The target is the DUF3077 domain-containing protein from Pseudomonas.

Target sequence: MCNDPCNPSVKLFSVRPDVNTEALLANAYETIAGAGAMTNEFAETLPSQQRYLALAIQQMIELGLMLVEAAQDRVDQAA

Starting nanobody, numbered sequentially along its chain: DVQLVESGGGLVQPGGSLRLSCAASGFTFSSYYMGWFRQAPGKEREFIGAITRKGRLTFYAVSVKGRFTISRDNSKNTLYLQMNSLRPEDTAVYYCAATTSALPWIRAKYQYWGQGTLVTVSS

Structure prediction before any mutation:
Amino acid sequence: MCNDPCNPSVKLFSVRPDVNTEALLANAYETIAGAGAMTNEFAETLPSQQRYLALAIQQMIELGLMLVEAAQDRVDQAA
Amino acid sequence: DVQLVESGGGLVQPGGSLRLSCAASGFTFSSYYMGWFRQAPGKEREFIGAITRKGRLTFYAVSVKGRFTISRDNSKNTLYLQMNSLRPEDTAVYYCAATTSALPWIRAKYQYWGQGTLVTVSS
Repeated sequence: MCNDPCNPSVKLFSVRPDVNTEALLANAYETIAGAGAMTNEFAETLPSQQRYLALAIQQMIELGLMLVEAAQDRVDQAA
Repeated sequence: DVQLVESGGGLVQPGGSLRLSCAASGFTFSSYYMGWFRQAPGKEREFIGAITRKGRLTFYAVSVKGRFTISRDNSKNTLYLQMNSLRPEDTAVYYCAATTSALPWIRAKYQYWGQGTLVTVSS
């Protein structure tokens, strides 16, 4: 059984285990917000028909940011 | 009734600094994202920056990043804009605004707006 390059038992990507939940959520928020801002700029370059898809993506990003912020609030309250 | 009242505008020389304040009333301030916008004569109202409900993160337009700092004090229902290294092109009426949207760079999402305060940067 090969555990390294030919049959790896380790994940290719992981979140560092020593990062606390508050820092994880802050990084998630910033990353998703950046995607929202980039999507907004991209939408400005599109013809109006194609712009609707970019606006729908922004709405999904907004919902995600609201959920992350709610999680941040709960972590602050538990602390 | 909801009110947002800006103050601190005035005349300043290039390279100077000003601090704007926005006093909020009539709504739960800490439940809103707050933004600063500006409008030069003959131009559209331009996003400058925004701050999240708890102040955890701020956003800035490229034109002001590094020179302007947004902060808020939820215990005083007040939003602030510290403007440093002012340039003549910063001359505009500055507005504070409030939104519940998590996309605070989008002008159309803002529900409440102040009356504006004039900032003139001129020698």

All structures and effects on binding described here are computed, and none has been tested by experiment.

The first mutation, R53Y in the nanobody's CDR2, is predicted to weaken binding greatly. R53 rests against target E69 and forms salt bridges with E69 and D73, whereas the mutant has no reliable modeled placement. Losing a positive charge beside these acids is the likely cause. The starting design remains the template.

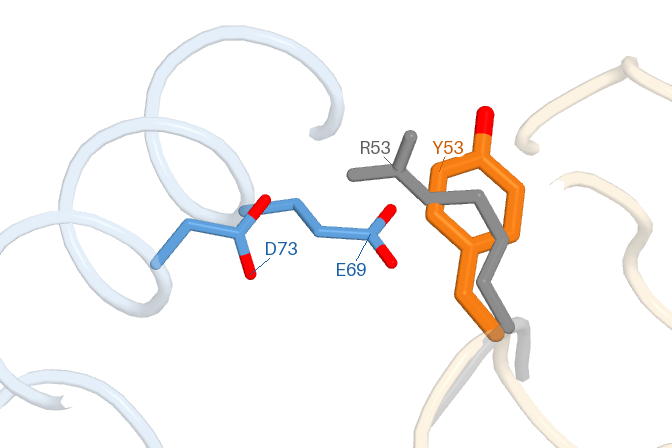
R53Y beside target E69 and D73, with the old side chain in gray, the new one in orange and target residues in blue. Here and below, any dashes link polar atoms that lie close in one sampled model; the description keeps to bonds found in a majority of the models.

L57F, also in CDR2, is predicted to strengthen binding greatly and becomes the template. Leucine and phenylalanine both lie against target Y29 and E30, while binder Y33 loses a hydrogen bond to target Y29 and binder A102 loses contact with target L65. The ring may fit this surface better, but the contacts alone do not explain the gain.

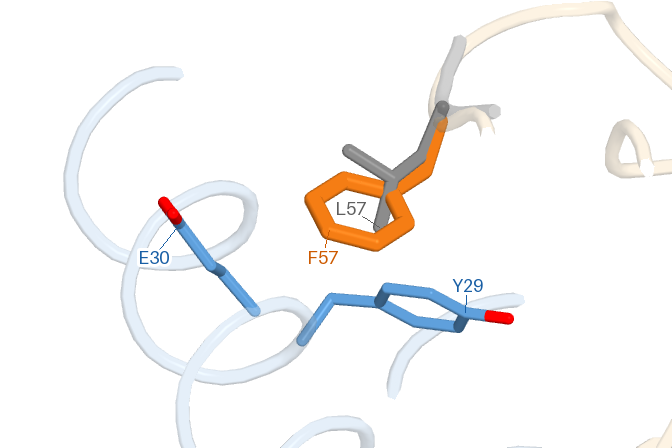
L57F beside target Y29 and E30.

Combining K54R in CDR2 with A102V in CDR3 sharply weakens predicted binding. In the template, K54 pairs with target D73 and the backbone of A102 hydrogen-bonds to target E62. The mutant cannot be placed with confidence, and neither mutation can be singled out.

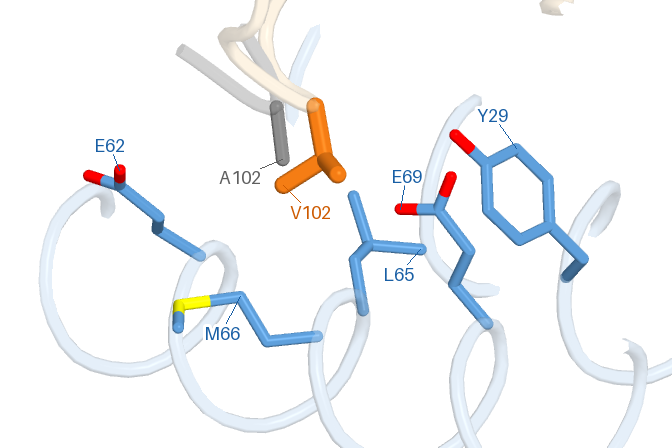
A102V among target Y29, E62, L65, M66 and E69.

K54R alone is predicted to weaken binding, though less than the pair does. Arginine keeps the salt bridge to target D73, so the contacts give no clear reason. Conserving a charge does not guarantee an equivalent fit, and lysine stays.

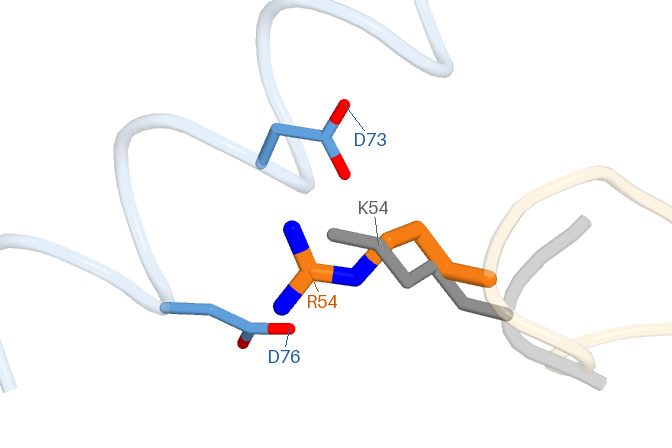
K54R beside target D73 and D76.

A large loss of binding is predicted for W105L in CDR3. Tryptophan covers target A33, G36, A37 and N40, and with leucine no dependable complex emerges. Small residues leave a shallow surface on a helix, which a broad ring probably covers better than leucine can.

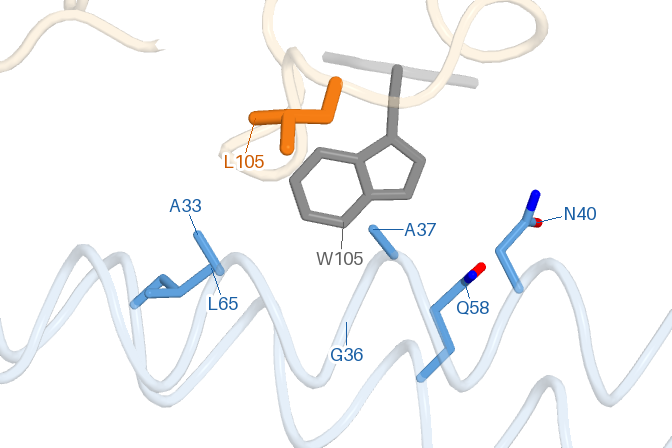
W105L with target A33, G36, A37, N40, Q58 and L65.

The CDR2 mutation F59I is predicted to weaken binding. Phenylalanine touches target Y29 and A33, but isoleucine reaches only A33. Binder F57 shifts from target E30 to A26 and Q72, and framework K65 gains a salt bridge to target E30. These additions apparently do not make up for the missing ring.

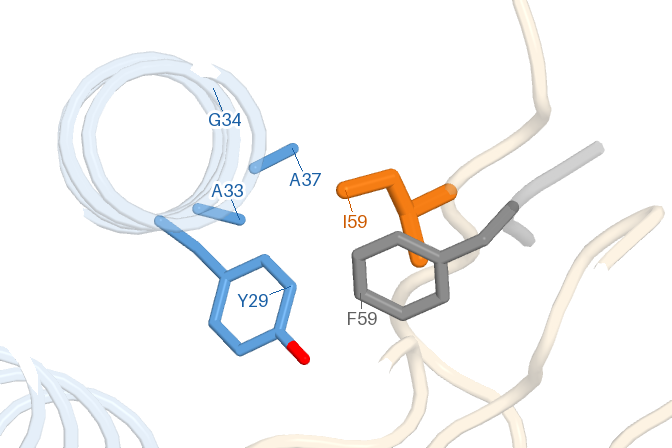
F59I with target Y29, A33, G34 and A37.

F57Y leaves predicted binding essentially unchanged. Tyrosine keeps the packing on target Y29 and E30 and adds a hydrogen bond to Q72. Meanwhile, binder Y33 gains packing on target E69 and binder T52 loses it on target Y29. A new hydrogen bond may only repay the cost of displacing water, and the template keeps F57.

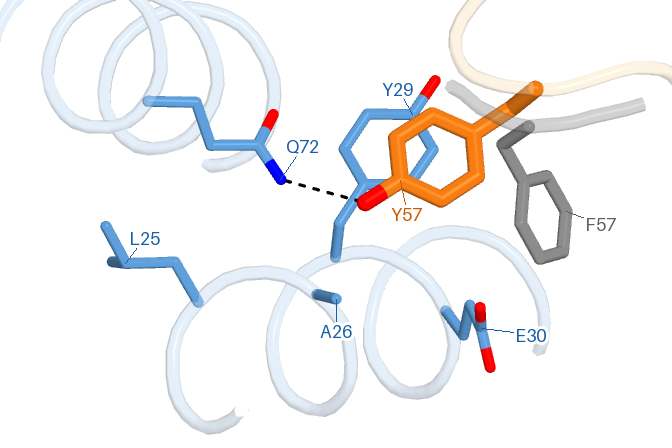
F57Y with target L25, A26, Y29, E30 and Q72.

In CDR1, Y33N is predicted to weaken binding substantially. Tyrosine hydrogen-bonds to target E69, while asparagine, probably too short, makes no lasting contact. Binder A102 also loses its backbone hydrogen bond to target E62, and new packing elsewhere does not appear to compensate.

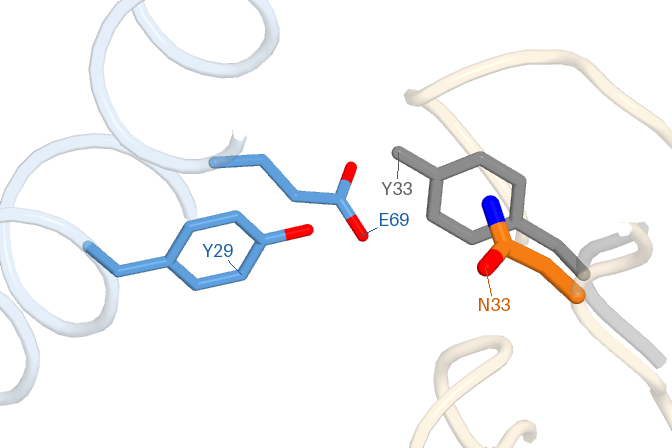
Y33N beside target Y29 and E69.

The mutant carrying Y33R and F57L is expected to bind much more weakly. Arginine replaces the hydrogen bond to target E69 with a salt bridge, and leucine still meets target Y29 and E30. Despite gains elsewhere, binder R56 loses target Q72 and D73, and binder A102 loses its bond to target E62. Reversing the favorable L57F probably contributes, leaving the effect of Y33R uncertain.

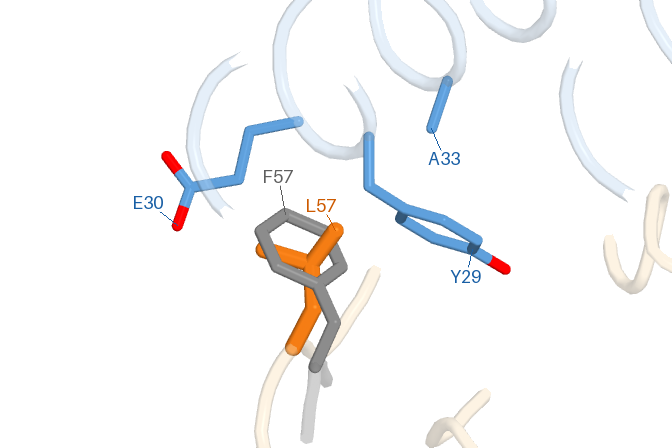
F57L with target Y29, E30 and A33.

Together, K54Y and R56T in CDR2 are predicted to weaken binding severely. K54 pairs with target D73, while R56 pairs with D73 and D76 and leans on Q72. The mutant finds no convincing binding position, plausibly because both mutations remove positive charge facing this acidic patch.

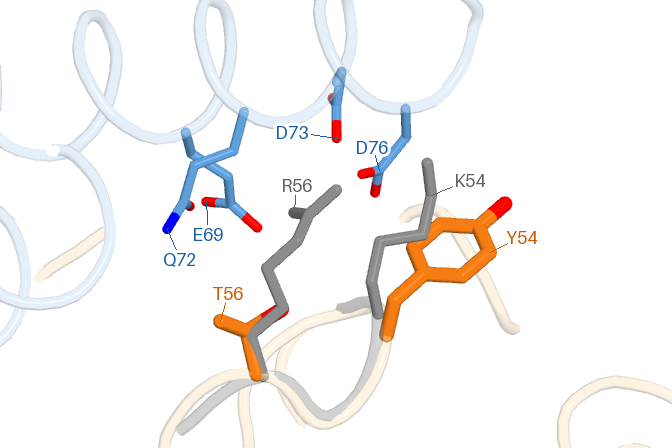
K54Y and R56T, overlaid on the template's pose, with target E69, Q72, D73 and D76.

With L103K in CDR3, predicted binding falls steeply. Leucine packs against target Q58 and E62, and although lysine could in principle pair with that glutamate, the mutant has no reliable placement. Polar side chains also have nonpolar stems, which may be what leucine uses here.

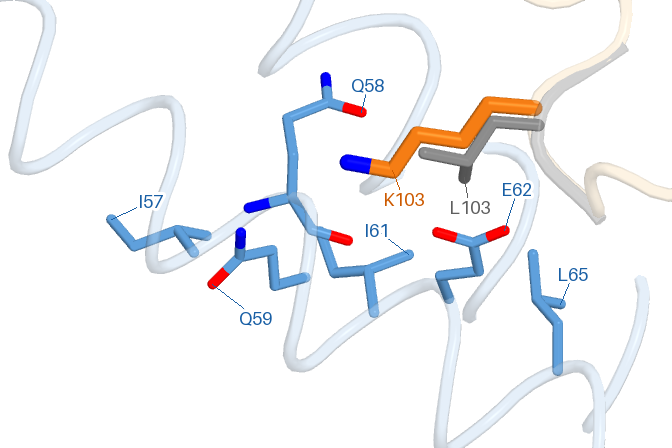
L103K, overlaid on the template's pose, with target I57, Q58, Q59, I61, E62 and L65.

Pairing R56F with A102R is predicted to weaken binding greatly. The template has salt bridges from R56 to target D73 and D76 and a backbone bond from A102 to target E62, but the mutant yields no trustworthy complex. Lost charge in CDR2, added bulk in CDR3 or both could be responsible.

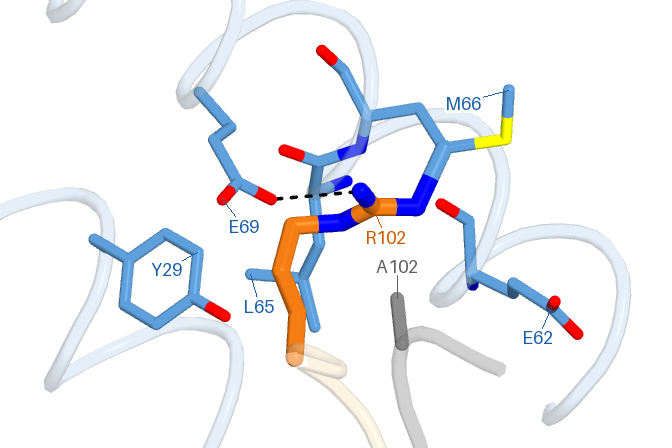
A102R among target Y29, E62, L65, M66 and E69.

Pairing A102V with P104V in CDR3 is predicted to strengthen binding, and both mutations enter the template. V102 trades alanine's backbone hydrogen bond for packing on target E62 and L65. V104 only grazes target Y29, where proline had no steady contact.

Elsewhere, binder Y33 and T52 gain packing on target E69, and binder R56 exchanges target D73 for E22. Binder F57 and S101 lose their contacts with target E30 and E62, respectively. Better packing may outweigh the lost hydrogen bonds, but the credit belongs to the pair, especially as A102V fares poorly alongside K54R.

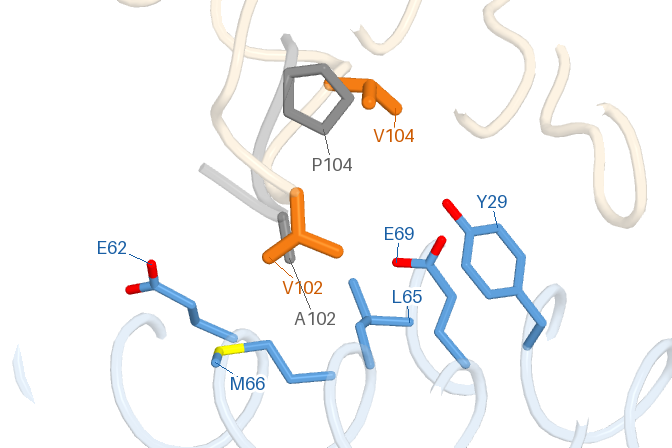
A102V and P104V with target Y29, E62, L65, M66 and E69.

On this template, F57A is predicted to weaken binding. The ring now contacts target L25, A26, Y29, V68, E69 and Q72, of which alanine retains only A26 and Y29. Binder T52 and W105 also lose contacts, suggesting that the ring helps seat the wider interface.

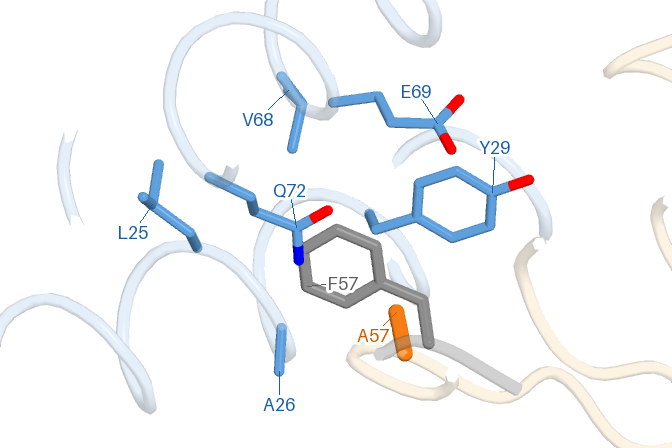
F57A with target L25, A26, Y29, V68, E69 and Q72.

Much weaker binding is predicted when F59M accompanies W105L. F59 lies on target A33, G34 and A37. W105 covers target A33, G36, A37, N40, I61 and L65 and hydrogen-bonds to the G36 backbone. Without these rings the nanobody cannot be confidently placed. W105L alone has a similar effect on the earlier template, so the role of F59M is unresolved.

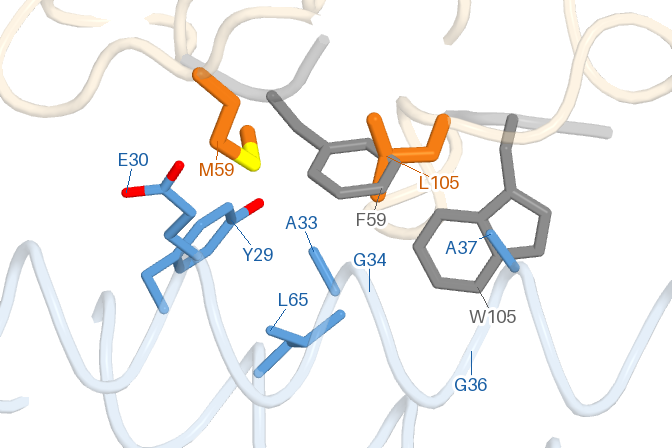
F59M and W105L with target Y29, E30, A33, G34, G36, A37 and L65.

K54H is predicted to weaken binding sharply. Lysine's salt bridge to target D73 disappears, histidine makes no stable contact, and binder T52 loses its packing on target E69. Being shorter and mostly uncharged at neutral pH, histidine is probably a poor partner for this aspartate.

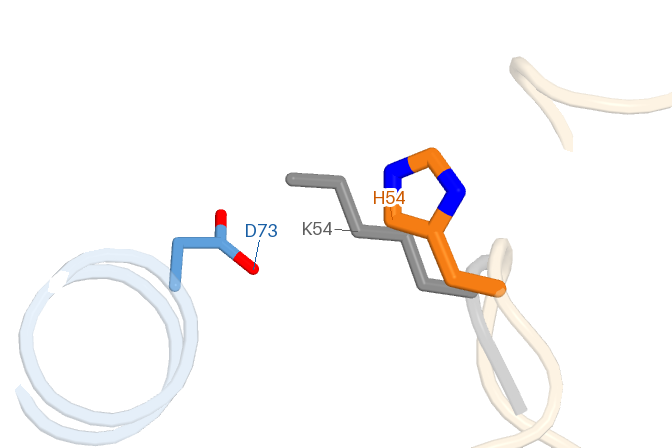
K54H beside target D73.

For L103H, the prediction is a large loss of binding. Leucine's packing on target Q58 and E62 gives way to a complex with no dependable arrangement. As with lysine, a more polar side chain seems ill suited to this position.

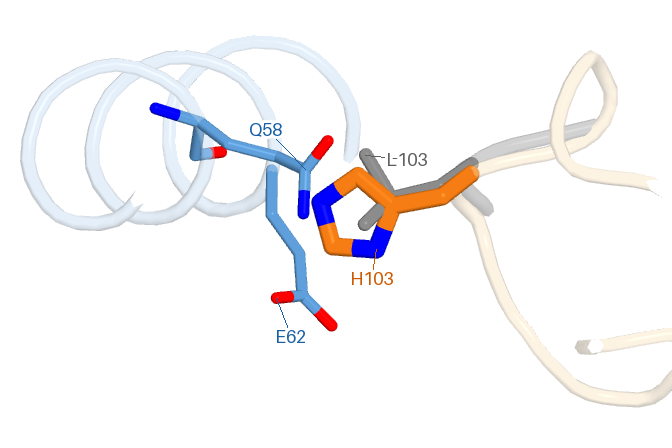
L103H, overlaid on the template's pose, with target Q58 and E62.

The best design overall carries L57F, A102V and P104V. It is predicted to bind much more strongly than the starting nanobody, and its interface is modeled with moderate confidence.

Final sequence: DVQLVESGGGLVQPGGSLRLSCAASGFTFSSYYMGWFRQAPGKEREFIGAITRKGRFTFYAVSVKGRFTISRDNSKNTLYLQMNSLRPEDTAVYYCAATTSVLVWIRAKYQYWGQGTLVTVSS

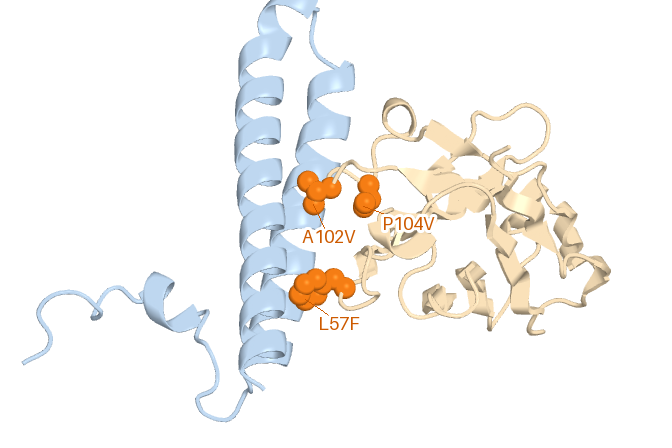
The final complex, with the target in pale blue, the nanobody in pale orange and side chains that differ from the start as orange spheres.

The predictions favor a binder that lays aromatic rings on this target's helices. Position 57 suits phenylalanine, or about equally tyrosine, against target Y29. Binder F59 and W105 cover the small residues around target A33 and A37, while binder Y33 reaches target E69 with a hydrogen bond. In CDR3, nonpolar side chains are favored near target Q58, E62 and L65, with L103 retained and V102 introduced together with V104.

The target's acidic patch favors positive charge in CDR2: R53 for target E69, K54 for target D73 and R56 for target D76 and E22. At position 54, lysine is preferred even to arginine. The changes to avoid, according to these predictions, are removing those charges, shrinking the aromatic side chains and putting lysine or histidine in place of L103.